The target is the BACK domain of Kelch-like protein 41b from zebrafish (Danio rerio). Its binding site is a mostly helical surface, where aromatic and aliphatic side chains lie among charged ones.

Target sequence: CLAVFRLGLVLSVPRLAIAARDFIADRFETVSSEEEFLQLAPHELLALIGGDMLNVEKEEVVFESVMKWVRNDKANRVKSLAEAFDCIRFRLLPEKYFREKVE

Starting design, a 77-residue minibinder: SRETIRQLERLLEEVKRAPGSEIPRLIEKFYRIVEESGDRRLMVIAKEVKPLFEGTTAENQRIVLIALIALTIRVLN

The binder engages mainly through helices 3 and 4. Helix 3 lies against target Phe63, Met67, Phe98 and Val102, while helix 4 covers target Val78, Leu81, Phe85 and Phe90. All structures, and all verdicts on whether binding improves, weakens or holds, are computed rather than measured. Each trial mutates the running best, initially the starting design, and residues belong to the binder unless marked as the target's.

## Trial 1

Q: What does Arg40→Ile + Glu48→Ile + Ala70→Gln do to the starting design?

A: The variant is far superior by the score. Glu48 lay against target Phe63, near the like charge of target Glu64; Ile48 packs against target Phe63 and Met67. Position 40 gives up a salt bridge to target Glu95, but Ile40 rests on target Phe98, Arg99 and Val102 without setting charge against charge. Gln70 only grazes target Ala82. Less repulsion and more nonpolar contact probably explain the gain, and all three mutations carry forward.

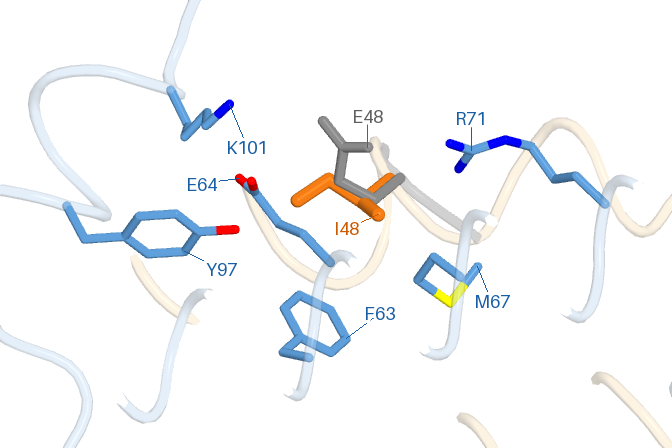
Glu48→Ile, with the old side chain gray, the new one orange, and target residues including Phe63, Glu64 and Met67 blue. Throughout, dashed lines are the polar contacts of just the one model drawn; the text follows the consensus of the predictions, so the two can differ.

## Trial 2

Q: How does Phe30→Leu + Glu54→Asp + Ile63→Ala + Leu71→Ala fare?

A: It is computed to be slightly favorable and becomes the running best. Ala71 still reaches target Phe85 and Phe90, suggesting that a methyl group suffices there. Asp54 keeps the backbone hydrogen bond to target Lys74, Ala63 retreats from target Val78 and Lys79, and position 30 has no lasting target contact. Elsewhere, Asn60 gains a hydrogen bond to the backbone of target Ala75.

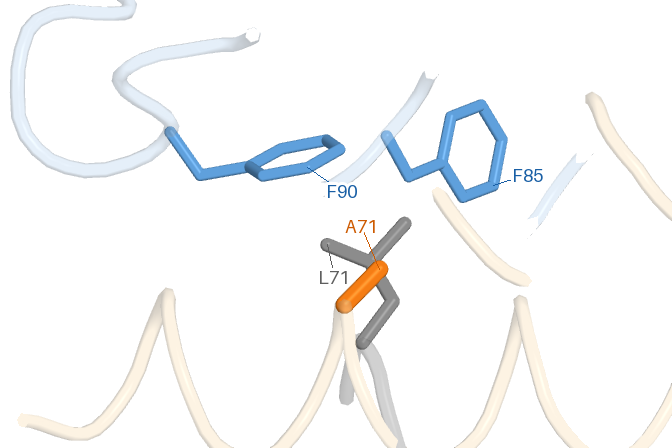
Leu71→Ala beside target Phe85 and Phe90.

## Trial 3

Q: What follows from Lys47→His + Asp54→Tyr + Ala67→Met?

A: The result is far inferior by the score and is discarded. No reliable complex is predicted, so only the old contacts offer clues. Ala67 sits against target Leu81, Ala82 and Phe85, where methionine may lack room. Histidine may also miss the hydrogen bonds Lys47 makes to the backbone of target Lys101 and Val102.

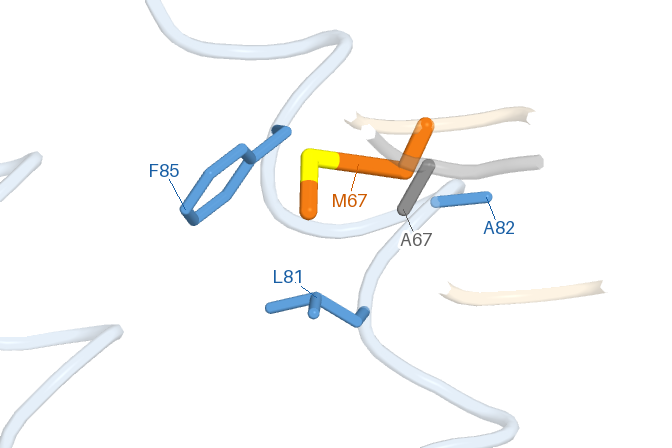
Ala67→Met with target Leu81, Ala82 and Phe85.

## Trial 4

Q: How does Ile48→Trp + Ala71→Met compare with the running best?

A: The pair is computed to be strongly unfavorable and is dropped. Trp48 leaves target Met67 and spreads across target Phe63, Glu64, Tyr97 and Lys101, while Met71 adds target Phe63. Meanwhile, Ile45 loses target Phe90, and Val44 and Lys47 lose target Lys101. The larger side chains seem to gain contacts at their neighbors' expense.

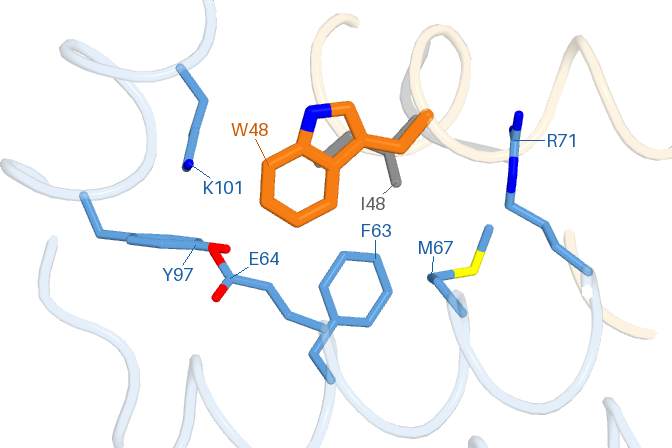
Ile48→Trp amid target Phe63, Glu64, Met67, Tyr97 and Lys101.

## Trial 5

Q: What happens with Ile48→Trp + Leu52→Glu + Gln70→Val?

A: By the score it is far inferior, so the running best stands. The binder cannot be placed with confidence. Leu52 had nestled against target Met67, Val70 and Lys74, and burying a carboxylate there would probably be costly. Tryptophan at 48 is again a suspect.

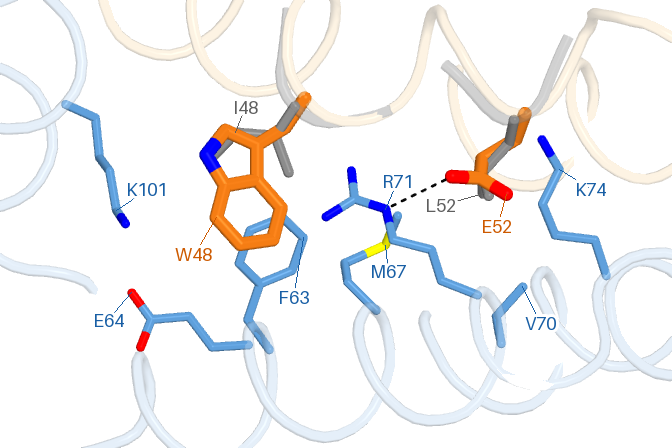
Ile48→Trp + Leu52→Glu near target Phe63, Met67, Val70 and Lys74.

## Trial 6

Q: Where does Glu28→Arg + Leu30→Phe + Ile40→Arg + Lys47→Arg leave the design?

A: It is about level by the score and is not adopted. Arg47 keeps a hydrogen bond to the backbone of target Lys101 and forms a salt bridge with target Glu103. Arg40 trades contact with target Val102 for hydrogen bonds to the backbone of target Phe98 and Arg99. Positions 28 and 30 stay off the interface. Gains and losses may cancel.

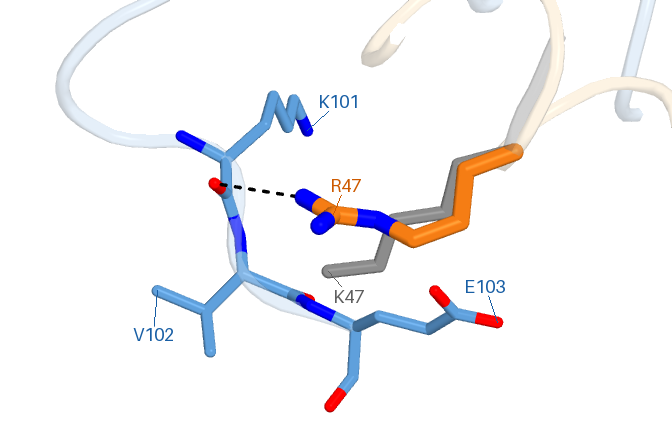
Lys47→Arg alongside target Lys101, Val102 and Glu103.

## Trial 7

Q: What is the effect of Val44→Arg + Val64→Ala + Ala67→Phe?

A: The computed effect is strongly unfavorable, and nothing is kept. Phe67 reaches a broad nonpolar patch including target Phe63, Ile88 and Phe90, and Arg44 pairs with target Glu64. However, position 44 loses target Lys101 and Val102, Ala64 only skims target Val78, and Ile45 leaves target Phe90. New contacts apparently cannot repay the disturbed fit.

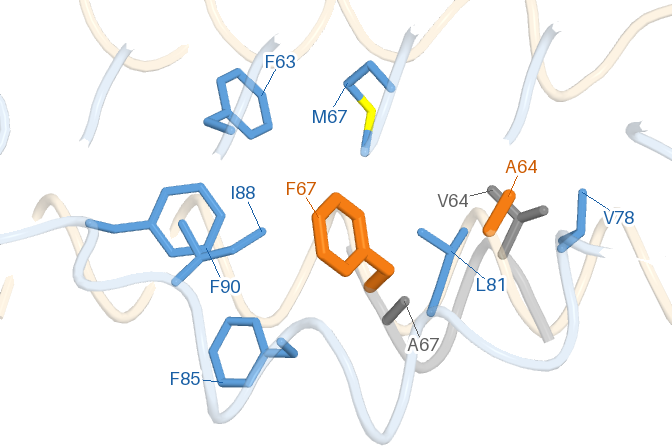
Ala67→Phe + Val64→Ala with target Phe63, Val78, Leu81, Phe85 and Phe90.

## Trial 8

Q: How does Thr4→Val + Ile45→Phe + Lys47→Arg + Ile48→Ala turn out?

A: It is computed to be roughly neutral, leaving the running best in place. Phe45 retains target Phe90 and Phe98 and adds target Phe63 and Leu93, while Ala48 keeps target Phe63 but loses target Met67. Growth at one position may offset shrinkage a helical turn away. Arg47 only brushes the target, and Val4 makes no steady contact.

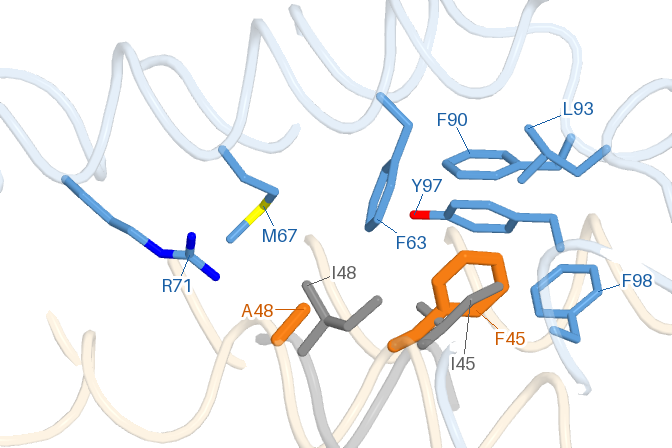
Ile45→Phe + Ile48→Ala among target Phe63, Met67, Phe90, Leu93 and Phe98.

## Trial 9

Q: What comes of Ile45→Phe + Ile48→Asp + Val64→Ile + Thr72→Gln?

A: This variant is probably inferior by the score and is set aside. Phe45 repeats its contacts from trial 8, Ile64 stays on target Val78, and Gln72 has no stable target partner. Asp48 forms a salt bridge with target Lys101, but abandons target Phe63 and Met67 and sits near negatively charged target Glu64, making it the likeliest liability.

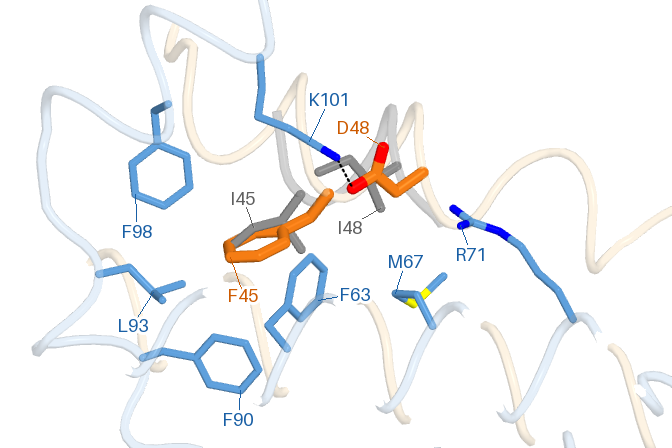
Ile48→Asp + Ile45→Phe beside target Phe63, Met67, Phe90 and Lys101.

## Trial 10

Q: What does Met43→Tyr + Thr72→Leu bring?

A: Slightly superior by the score, it becomes the running best. Met43 had no steady target contact, whereas Tyr43 leans on target Val102, and Ile40 regains target Phe98. The ring plausibly extends the nonpolar interface. Leu72 does not engage the target, but could contribute through leucine's preference for helices.

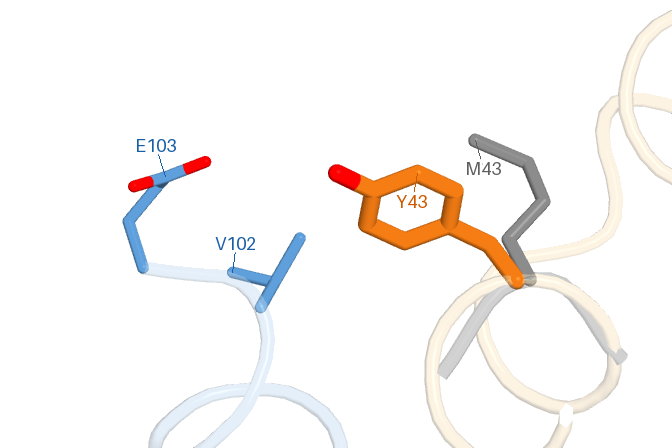
Met43→Tyr next to target Val102 and Glu103.

## Trial 11

Q: How does the design respond to Arg41→Phe + Leu52→Phe + Ala67→Gly + Ala71→Leu?

A: The set is computed to be highly unfavorable and is rejected. With no dependable model of the complex, explanations are tentative. Glycine removes the methyl group facing target Leu81, Ala82 and Phe85, and tends to destabilize helices. Phenylalanine may also fit poorly where Leu52 met target Met67, Val70 and Lys74.

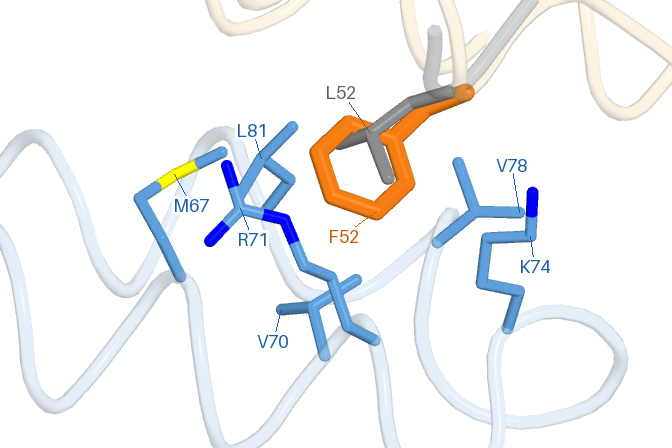
Leu52→Phe with target Met67, Val70, Arg71 and Lys74.

## Trial 12

Q: What about Val44→Ile + Ile48→Phe + Asn60→Tyr + Asn77→Gln?

A: It is far inferior by the score and goes no further. How it would sit on the target is uncertain. Asn60 had hydrogen-bonded to target Lys79 and the backbone of target Ala75, an arrangement tyrosine is unlikely to reproduce. Extra bulk at 44 and 48 could also crowd helix 3 against the target.

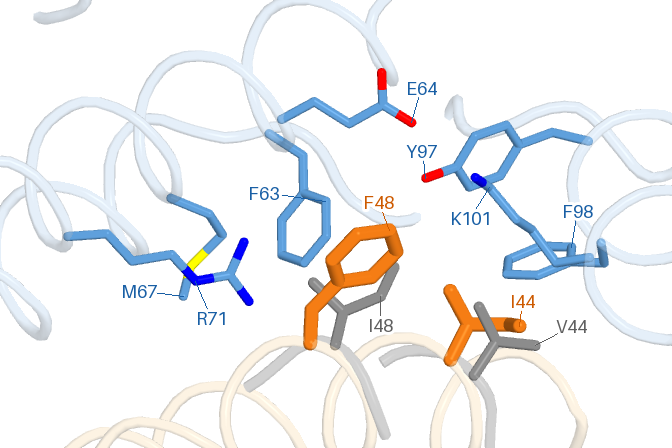
Ile48→Phe + Val44→Ile near target Phe63, Met67, Phe98 and Lys101.

## Trial 13

Q: Where does Ile40→Arg + Tyr43→Arg + Ile48→Glu land?

A: It is computed to be unfavorable, and the running best stays. Arg40 again lies near target Arg99 and Glu48 near target Glu64, although Glu48 also forms a salt bridge with target Lys101. Arg43 loses the tyrosine's contact with target Val102. This echoes trial 1, supporting the inference that like charges at 40 and 48 carry a cost.

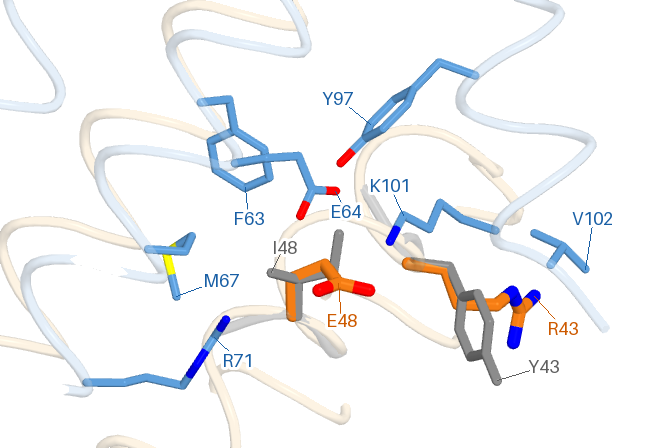
Ile48→Glu + Tyr43→Arg with target Phe63, Glu64, Lys101 and Val102.

## Trial 14

Q: How does Ile45→Met + Pro51→Glu + Ala71→Val perform?

A: The combination is inferior by the score and is not retained. Met45 adds target Phe63, Glu51 makes a salt bridge with target Arg71, and Val71 keeps alanine's partners. Yet Ile40 loses target Phe98, Val49 loses target Met67, and Asn60 loses its bond to target Lys79. The mutated residues' own contacts do not explain the decline; the helices may have shifted.

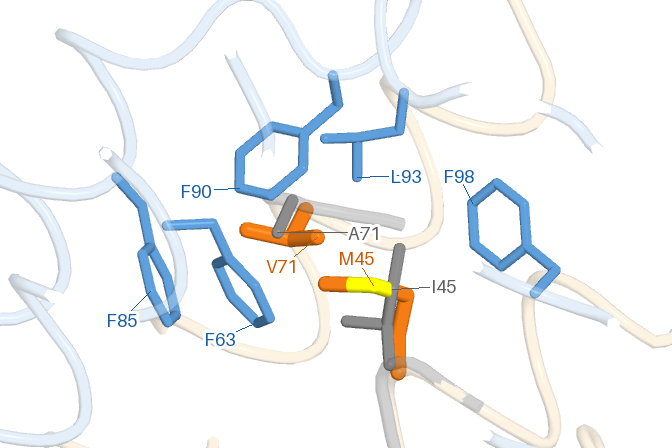
Ile45→Met + Ala71→Val beside target Phe63, Phe85, Phe90 and Phe98.

## Trial 15

Q: What results from Leu30→Phe + Ile40→Arg?

A: Computed to be unfavorable, the pair is left behind. Arg40 hydrogen-bonds to the backbone of target Phe98, but positions 40, 43 and 44 all lose target Val102. That lost packing is a plausible cause, though Phe30 could act within the binder's fold. Both mutations were tolerated in trial 6, so context seems to matter.

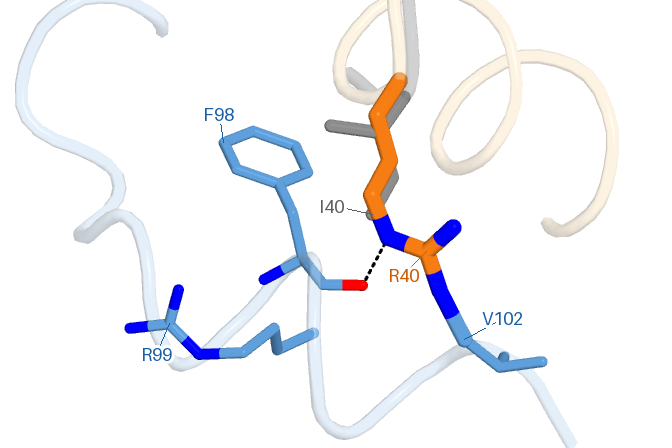
Ile40→Arg alongside target Phe98, Arg99 and Val102.

## Trial 16

Q: How does Arg41→Ile + Ala67→Met + Asn77→Glu compare?

A: By the score it is far inferior, and no mutation carries forward. As in trial 3, a design with methionine at 67 yields no trustworthy bound arrangement, again suggesting crowding against target Leu81, Ala82 and Phe85. Replacing Arg41, which rested on target Phe98, may also matter; Asn77 scarcely reached target Arg91.

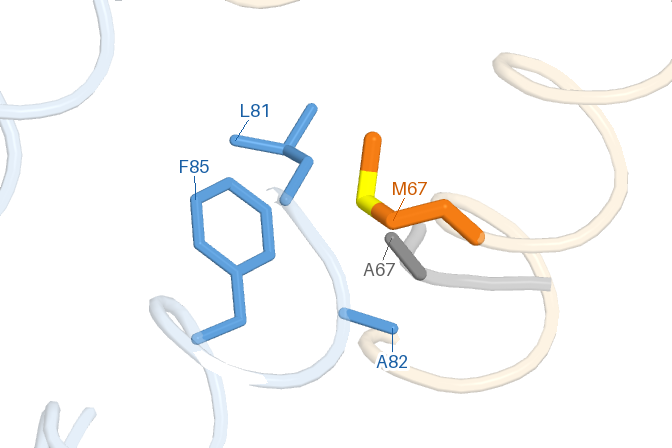
Ala67→Met facing target Leu81, Ala82 and Phe85.

## Trial 17

Q: What is the verdict on Lys47→Arg + Asp54→Glu + Ala71→Leu + Leu72→Asp?

A: It is computed to be unfavorable and is passed over. The mutated positions largely keep their contacts, which therefore explain little. Elsewhere, Val44 loses target Val102, Val49 loses target Phe85, and Asn60 loses target Ala75. Leu71 may nudge the binder outward, or Asp72 may weaken helix 4.

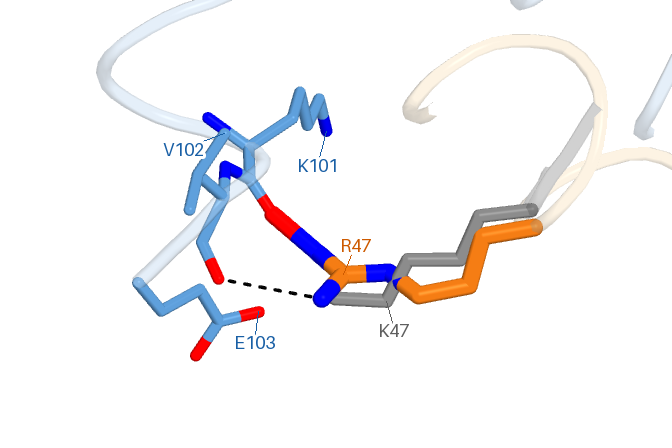
Lys47→Arg near target Lys101, Val102 and Glu103.

## Trial 18

Q: What happens with Asp54→Trp + Val64→Ile + Ala67→Ile + Ala71→Ile?

A: The variant is far inferior by the score, and the running best holds. Each mutated position keeps its target partners, but Ile45 loses target Phe90, Val49 loses target Met67, and Asn60 loses target Ala75. Branched isoleucines replacing the alanines may prop helix 4 outward and loosen packing elsewhere.

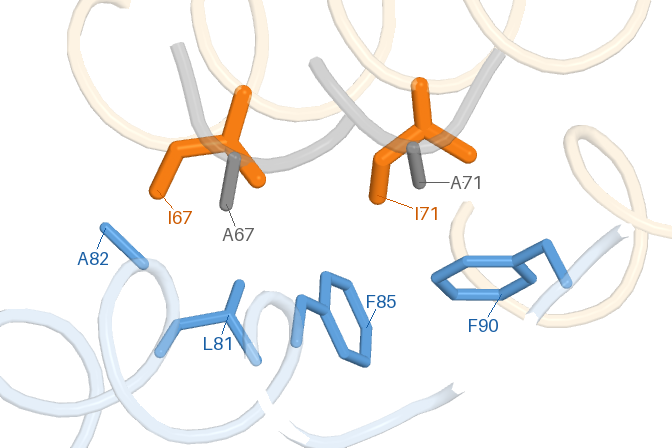
Ala67→Ile + Ala71→Ile against target Leu81, Ala82, Phe85 and Phe90.

## The overall best and what it teaches

The overall best is the design from trial 10, which also carries the mutations of trials 1 and 2. It is far superior to the start by the score, and its interface is predicted with confidence.

Final sequence: SRETIRQLERLLEEVKRAPGSEIPRLIEKLYRIVEESGDIRLYVIAKIVKPLFDGTTAENQRAVLIALIQALIRVLN

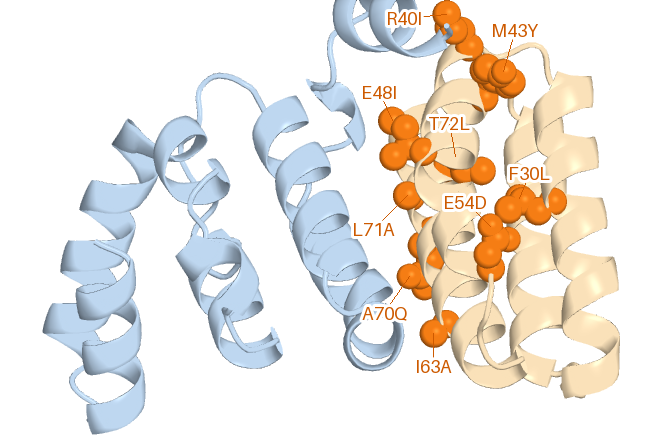
The whole final complex, with the target pale blue, the binder pale orange, and side chains that differ from the start as orange spheres.

Because mutations always came in groups, preferences at single positions are inferences. On helix 3, the predictions favor medium-sized nonpolar side chains: Ile40 and Val44 against target Phe98 and Val102, Ile45 against target Phe90, Ile48 against target Phe63 and Met67, and Val49 and Leu52 around that same methionine. Tyr43 extends this face, and phenylalanine at 45 appears tolerable alongside alanine at 48.

On helix 4, they favor alanine at 67 and 71, close against target Phe85 and its neighbors, flanked by Val64 and Val75. Polar contacts complete the modelled interface: Lys47 with target Glu103, Arg74 with target Asp86, Asn60 with target Ala75 and Lys79, and the backbone at 51 and 54 with target Lys74.

The predictions argue against acidic or aromatic residues at 48, larger residues at 67 or 71, glycine at 67 and, less firmly, arginine at 40. They give little reason to add a salt bridge or a bulky side chain at the expense of the existing nonpolar fit.